# Antibody variants against a putative zinc ribbon domain-containing protein

The target was a putative zinc ribbon domain-containing protein: MMKICIACGMPMSQAADFPDGDESKDYCVYCARPDGMMQSYPEKLEGTVAFLMRTQGFDEKAAREVAVRTLAQLPAWKAVRSE

The starting antibody Fv, with heavy (H:) and light (L:) chains each numbered sequentially, was: VH: EVQLVESGGGLVQPGGSLRLSCAASGFTIRLDFMNWVRQAPGKGLEWVGEIYNDLPKDTTHYAESVKGRFTISRDDSKNSLYLQMNSLKTEDTAVYYCARDTFDRGNAEYYSGGFDPWGQGTTVTVSS VL: DIVMTQTPLSLSVTPGQPASISCKSSQSLLSSKGINMLNWVLQKPGQSPQRLIYEASKRLSGVPDRFSGSGSGTDFTLKISRVEAEDVGVYYCMQSLTIYTFGQGTKLEIK

This is the structural model for those sequences.
Amino acid sequence: MMKICIACGMPMSQAADFPDGDESKDYCVYCARPDGMMQSYPEKLEGTVAFLMRTQGFDEKAAREVAVRTLAQLPAWKAVRSE
Amino acid sequence: EVQLVESGGGLVQPGGSLRLSCAASGFTIRLDFMNWVRQAPGKGLEWVGEIYNDLPKDTTHYAESVKGRFTISRDDSKNSLYLQMNSLKTEDTAVYYCARDTFDRGNAEYYSGGFDPWGQGTTVTVSS
Amino acid sequence: DIVMTQTPLSLSVTPGQPASISCKSSQSLLSSKGINMLNWVLQKPGQSPQRLIYEASKRLSGVPDRFSGSGSGTDFTLKISRVEAEDVGVYYCMQSLTIYTFGQGTKLEIK
């Protein structure tokens, strides 16, 4: 069964898609820090904004609005429990 | 060490085709934004195009001067980048470099963009 | 497309003397975070290009401190406080705000 990154929605089908090839992770390389741990929400938000600006031509305000809405639908960021 | 090596350059007539290769070592090419940049004899640098994985598909963009004639592709099993050049013109004569984009989609600290490393270059001459 | 214009296109400098290269963009290179998306690249004779400065003023590791970048928005300057023989080559400014475009290059020679 192909895993889906809880932090960005990426399908993870190859070992290279996982941090350090560790297929036990539920998040992908793009959502990992250099040490292999999952990024925080602020880190992921800023990276998503940058990616949208780079690839979709959005200005930062528009990219941020899209990023916030997109991330809010993902398991890593919508699942707030007893916090 | 991170390294890029181009090959496949040569002499070709106008209207001809040529395929350039760029072998990467020290990093996984699939995970980065990869670029081709060229330099005509005695001229400055000109960006040619890019490829990146927009998961699960590769996305490419090209300079207007080459759009429709050039195709960038990647072979993950060989960790190699390719530039297929068709309908070549004399103005395509240049040294062609492959280059890794410093944009790190996983790390927000790399907003600036730029290229590191660059390959050594391979020369394409389009002449009748 | 953002057009990058360098001046001068050629410099001949006595060793030990300063050099200054101007780069102007057709539109602001400031990102919405206030970061200048401007790079300086050096191509030494017979070599591949190499990046020297990013974000207008930040030197890459290993770049001598005699190189400094400054400017904001549309006007940028690269200065070499004391030119050395190893500094010869062609200097390019490059914008990275939207896609990539290079200036025409400035050839630095030793007199």

Every structure and outcome here was a computed prediction about the interface, and none was checked by experiment.

## The heavy-chain loops

The first variant changed P to G at position H:56, and it was predicted to be very helpful. The proline, in CDR-H2, had made no lasting contact, and the glycine only grazed target P11. Its neighbours gained more: H:D54 settled against target F51, and H:L55 against target G9. Glycine allows backbone shapes that proline forbids, so it may have let the loop fit the surface better. This variant became the template, the design on which further mutations were made.

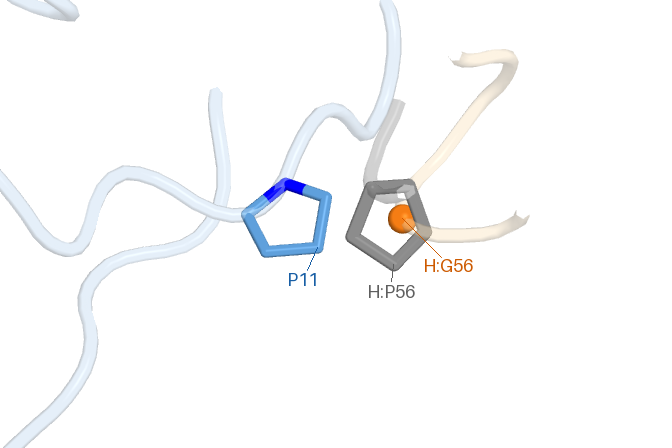
P to G at position H:56, with the old side chain in gray, the new residue in orange and target P11 in blue. Throughout, dashed lines are the polar contacts of just the one model drawn; the discussion ignores those that don't recur across predictions.

Next came D to Y at position H:54 with F to I at position H:103, a pair predicted to be very harmful. In the template, H:D54 lay against target F51, while H:F103 in CDR-H3 covered target A50, F51 and R54. The variant could not be placed reliably on the target. Added bulk at one site or the missing ring at the other could have spoiled the fit.

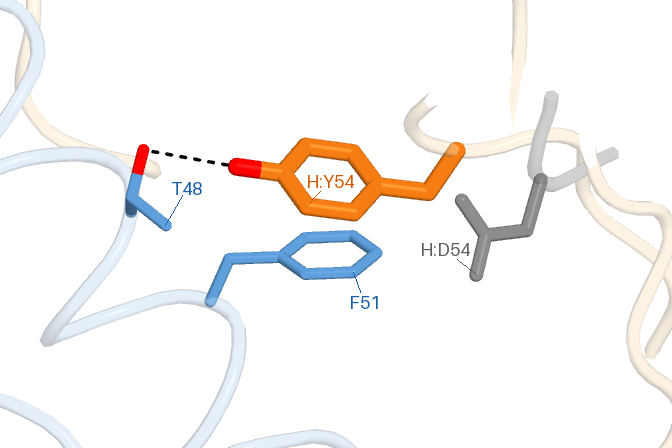
D to Y at position H:54, beside target T48 and F51.

Combining L to W at position H:31 with G to F at position H:106 was also predicted to be strongly harmful. The CDR-H1 leucine had rested on target V29 and Y30, with a backbone hydrogen bond to the latter, and the glycine had made a backbone hydrogen bond to target Q39. No dependable complex emerged, perhaps because a large ring did not fit at one of these close approaches.

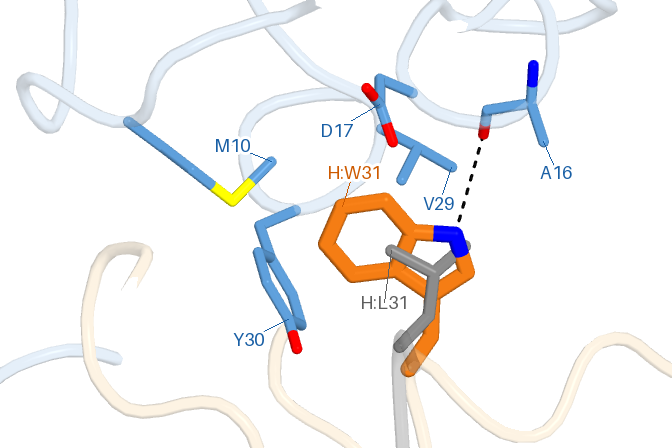
L to W at position H:31, among target M10, A16, D17, V29 and Y30.

A single mutation, F to D at position H:33, was predicted to be severely harmful. This CDR-H1 ring had lain across target F51, R54 and T55, and with aspartate the binding arrangement became uncertain. An acid might seem a natural partner for that arginine, but the site apparently needed a broad nonpolar surface.

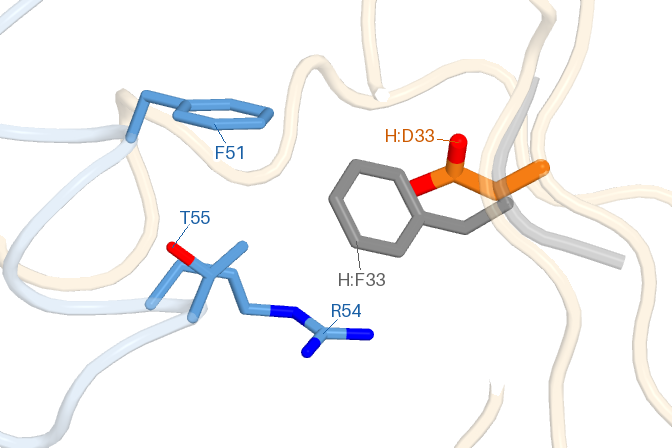
F to D at position H:33, overlaid on the template's pose with target F51, R54 and T55.

Changing Y to P at position H:111 was predicted to be harmless, with no real gain. Neither residue held a steady contact from this CDR-H3 position. Elsewhere, H:L55 reached target C8, and the framework residue H:H61 leaned on target T55 and hydrogen-bonded to its backbone. Those additions brought no advantage, and the template was kept.

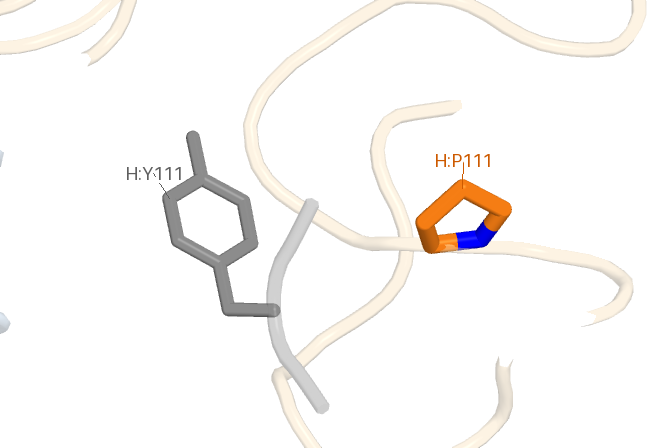
Y to P at position H:111, with the template overlaid on the new pose and no target residue near enough to draw.

## CDR-L1 and the heavy chain along the target helix

The next variant paired Y to S at position H:110 with M to Y at position L:37, and it was predicted to be helpful. Position H:110 had no steady contact before or after, while the new CDR-L1 tyrosine just brushed target A50. Farther away, H:R30 met target Q14, H:H61 met target T55, and H:R105 gained a backbone hydrogen bond to target Q39. Meanwhile, H:L55 lost its packing against target G9, as did L:S32 against target E60. The benefit may have come from a general resettling, and neither mutation could be credited alone. Both entered the template.

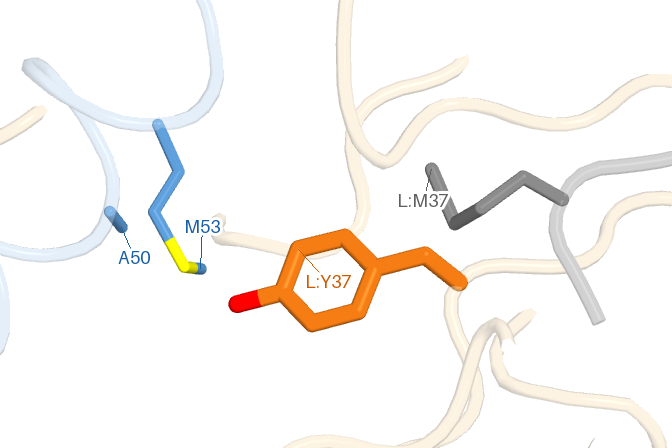
M to Y at position L:37, near target A50 and M53.

G to R at position H:56, together with D to Y at position H:104, was predicted to be very harmful. The glycine had lightly touched target M10 and P11, and the aspartate had had no regular partner. Both new side chains pressed on target F51, while H:Y52 and H:D54 lost their hold on it and H:L31 left target V29. The larger residues seemed to displace packing that already suited the target.

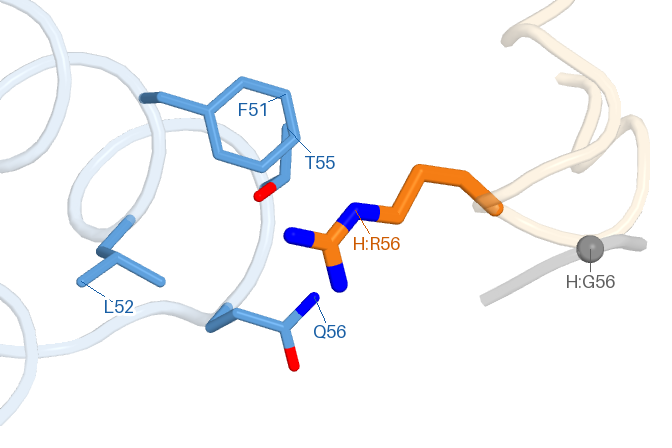
G to R at position H:56, with the template overlaid on the new pose beside target F51, L52, T55 and Q56.

F to Y at position H:33 added only a hydroxyl, and it was predicted to be strongly harmful. The ring stayed against target F51 and R54 but lost T55. Taken with the aspartate result, this suggested a snug, nonpolar site with little tolerance for a polar group.

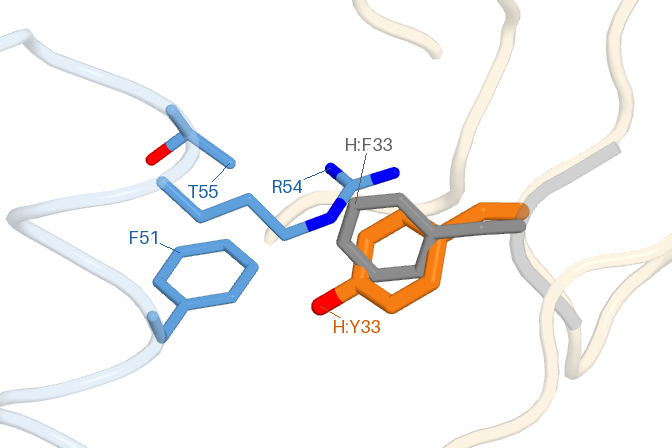
F to Y at position H:33, facing target F51, R54 and T55.

In CDR-L1, Y to R at position L:37 was predicted to be harmful. The faint touch on target A50 disappeared, and arginine found no stable partner. The recently gained contacts of H:R30, H:H61 and H:R105 went too, although H:F103 picked up target R54 and H:A108 target E46. The tyrosine may therefore have helped position the other loops.

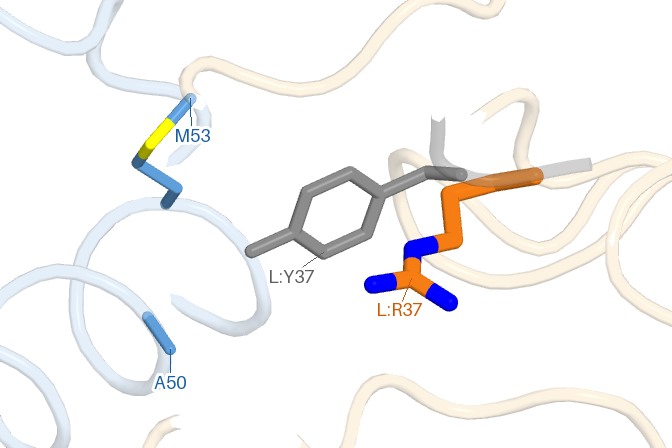
Y to R at position L:37, near target A50 and M53.

In the same loop, S to I at position L:31 was predicted to be harmless, leaving things about level. Serine had skimmed target E60, and isoleucine skimmed target M53 as well, while L:K33 lost its salt bridge to target E46. The changes may have offset each other, and the mutation was not carried forward.

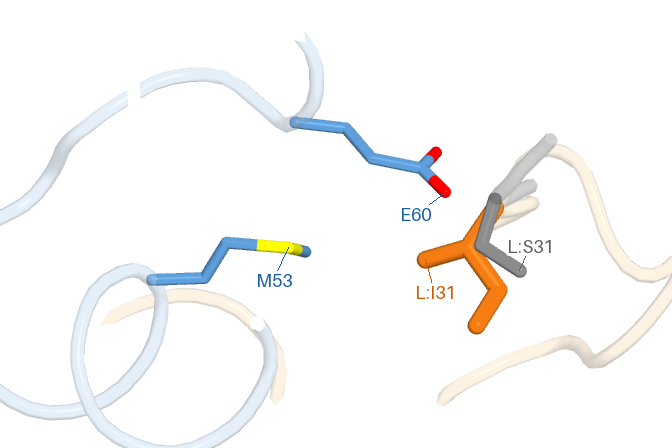
S to I at position L:31, beside target M53 and E60.

## Around target R54 and T55

Y to N at position H:52 was predicted to be very harmful. This CDR-H2 tyrosine had covered target F51 and T55, whereas the shorter asparagine scarcely reached the threonine. The salt bridge from H:E50 to target R54 also broke. That arginine gained packing from H:F103 and backbone hydrogen bonds with H:Y111 and L:S96, but these apparently could not replace the ring and the charge pair.

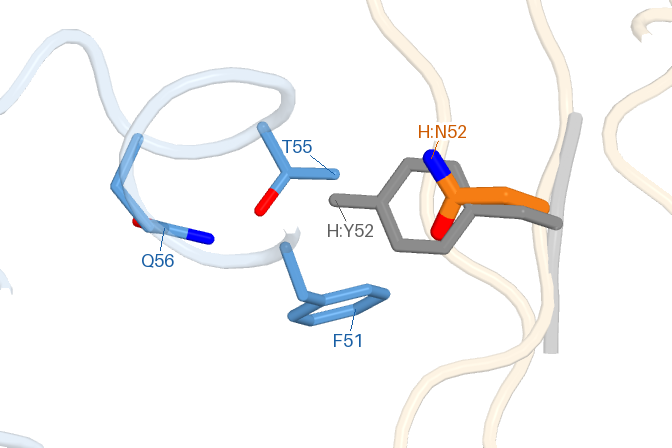
Y to N at position H:52, next to target F51, T55 and Q56.

A variant carrying D to N at position H:101 and S to K at position L:96 was predicted to be severely harmful. The CDR-H3 aspartate had formed a salt bridge with target R54, which the CDR-L3 serine lightly touched. No trustworthy placement was found. Removing a negative charge and adding a positive one beside an arginine could each have been costly.

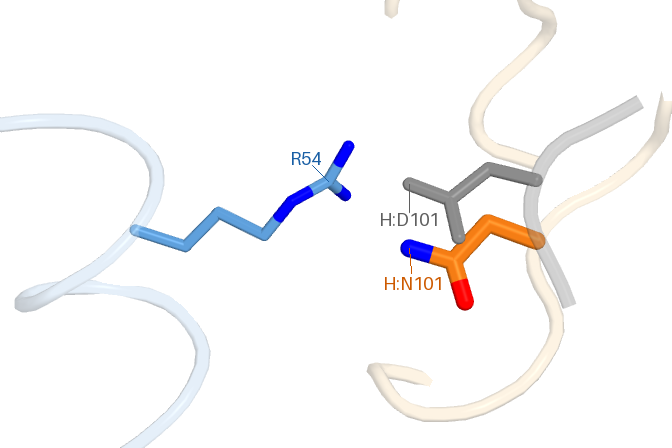
D to N at position H:101, beside target R54.

F to D at position H:33 then returned alongside Y to N at position H:111, and the combination was predicted to be very harmful. In this template, H:Y111 lay along target E46, G47 and A50, so both mutations removed rings from the target helix. The complex could not be modelled with confidence. The aspartate alone had done similar damage earlier, leaving the asparagine's effect unknown.

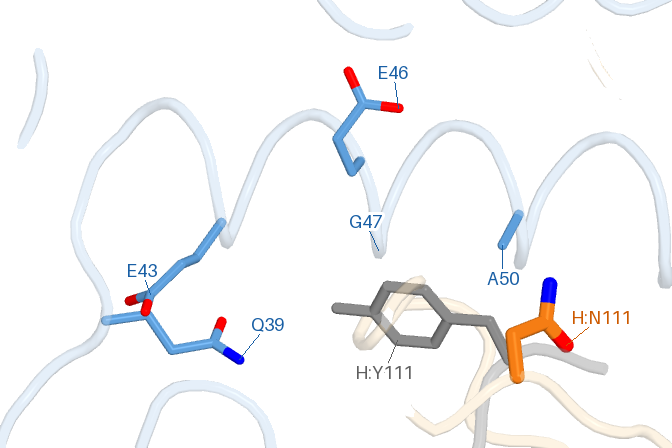
Y to N at position H:111, overlaid on the template's pose with target Q39, E43, E46, G47 and A50.

Within CDR-H2, Y to K at position H:52 plus G to V at position H:56 was predicted to be strongly harmful. The tyrosine had sat on target F51 and T55, and the glycine close to target M10 and P11. The variant had no convincing docked arrangement. Lysine lacks a flat packing face and valine restricts the backbone, so either could have been responsible.

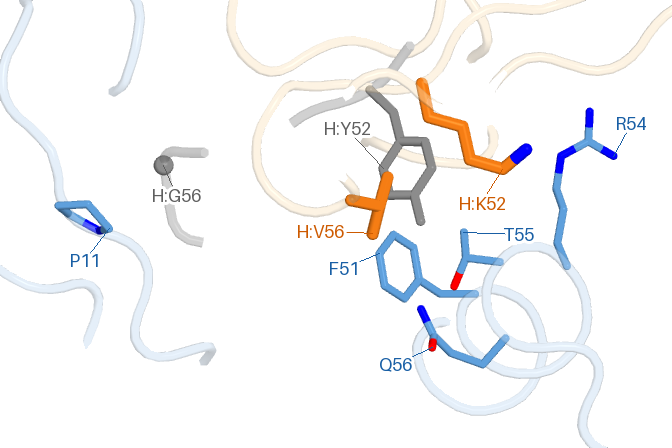
Y to K at position H:52 and G to V at position H:56, with target P11, F51, R54, T55 and Q56.

## CDR-H3 and its neighbouring loops

Y to P at position H:111, now joined by Y to P at position L:100, was predicted to be helpful. The heavy-chain proline kept target A50 but gave up E46 and G47. The CDR-L3 proline still rested against target R54, without the tyrosine's hydrogen bond. Elsewhere, H:N53 gained a hydrogen bond to target Y30, H:L55 returned to target G9, and H:F103 met target R54. Contacts were lost between H:L31 and target V29, the H:R105 backbone and target Q39, and L:K33 and target E46.

Proline may have held the loops in a suitable shape. The H:111 mutation had been neutral alone, but on a different template, so the credit could not be divided. Both prolines were carried forward.

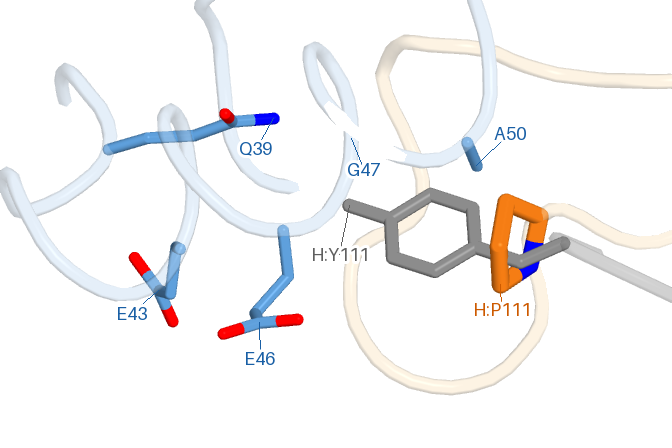
Y to P at position H:111, alongside target Q39, E43, E46, G47 and A50.

D to G at position H:54 with R to Q at position H:105 was predicted to be harmful. Glycine lost the aspartate's contact with target F51, whereas glutamine lay against target Y30 and F51 as arginine had. H:L55 also shifted from target G9 to M10. The lost CDR-H2 packing was a plausible cause, though the arginine's length or charge might also have mattered.

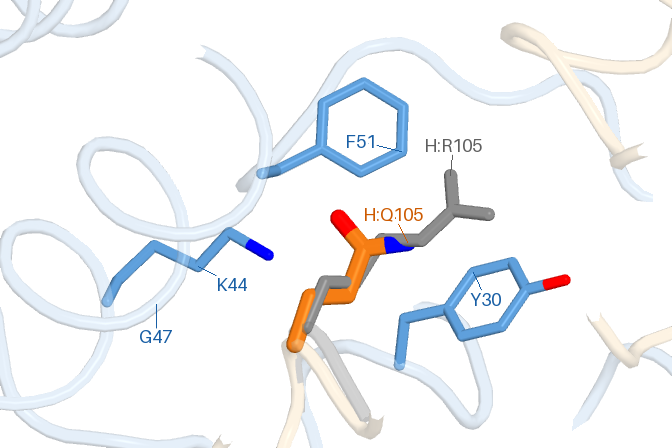
R to Q at position H:105, among target Y30, K44, G47 and F51.

On the light chain, S to I at position L:32 and P to L at position L:100 were together predicted to be very harmful. The serine had hydrogen-bonded to target E60 and R64. Isoleucine, which has no hydroxyl, offered only packing against target V49 and E60, and the leucine failed to keep the proline's contact with target R54. Heavy-chain contacts also shifted, and H:N53 lost its hydrogen bond to target Y30. Either mutation could have driven the decline.

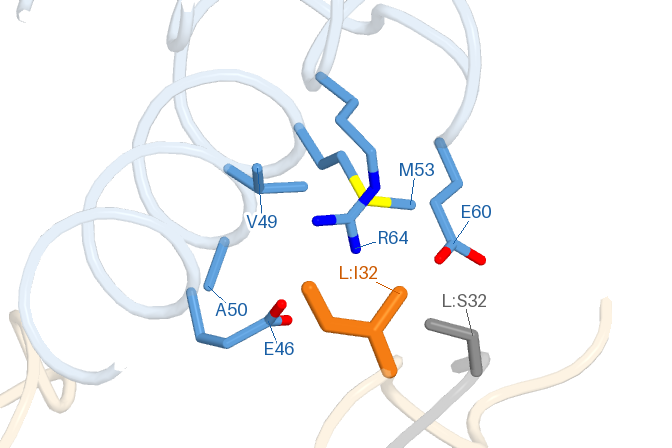
S to I at position L:32, with target E46, V49, A50, M53, E60 and R64.

S to A at position L:31 with S to G at position L:96 was predicted to be strongly harmful. Alanine traded a faint touch on target E60 for packing against M53, and glycine grazed target R54 much as serine had. These local changes did not explain so large an effect. The losses appeared on the heavy chain: H:R30 with target Q14, H:N53 with target Y30, and H:L55 with target G9.

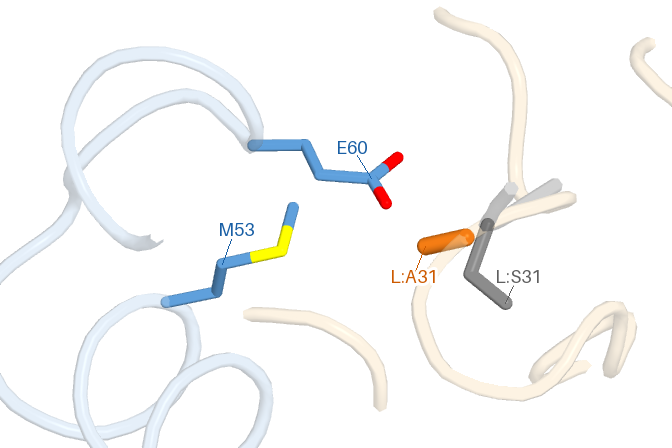
S to A at position L:31, beside target M53 and E60.

## The whole interface

The best design overall carried P to G at position H:56, Y to S at position H:110, M to Y at position L:37, and Y to P at positions H:111 and L:100. Its interface was modelled with confidence, and it was predicted to be far better than the start.

Its sequence was: VH: EVQLVESGGGLVQPGGSLRLSCAASGFTIRLDFMNWVRQAPGKGLEWVGEIYNDLGKDTTHYAESVKGRFTISRDDSKNSLYLQMNSLKTEDTAVYYCARDTFDRGNAESPSGGFDPWGQGTTVTVSS VL: DIVMTQTPLSLSVTPGQPASISCKSSQSLLSSKGINYLNWVLQKPGQSPQRLIYEASKRLSGVPDRFSGSGSGTDFTLKISRVEAEDVGVYYCMQSLTIPTFGQGTKLEIK

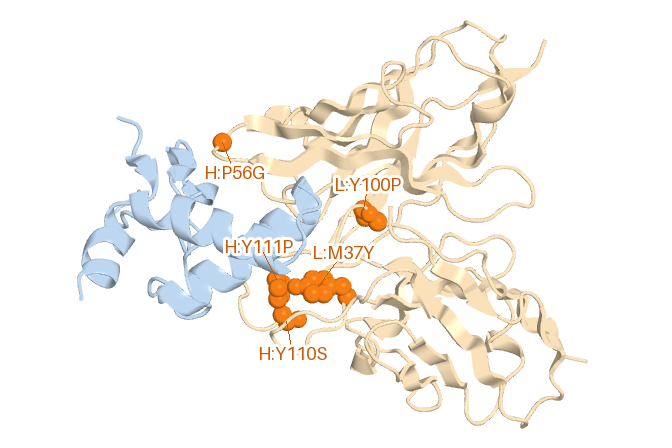
The whole final complex, with the target in pale blue, the binder in pale orange and side chains that differ from the start as orange spheres.

The predictions favored a binder built around target F51, R54 and T55. Aromatic rings at H:33, H:52 and H:103 covered this patch, while the acids H:E50 and H:D101 paired with the arginine. Single mutations gave the clearest support to phenylalanine at H:33 and tyrosine at H:52. H:F103 and H:D101 were changed only in pairs, and H:E50 was never varied.

Around that centre, the predictions favored a flexible glycine at H:56, tyrosine over arginine at L:37, and prolines together at H:111 and L:100. The preferred design also kept H:D54 against target F51, H:L31 and H:R105 against target Y30, the basic H:R30 paired with target D17, and a small hydrogen-bonding serine at L:32 for target E60 and R64.

They argued against polar groups at H:33 and against losing the ring at H:52. With less certainty, because the mutations came in pairs, they also disfavored extra bulk around target F51, a more positive charge beside target R54, and trimming the serines at L:31 and L:96 together.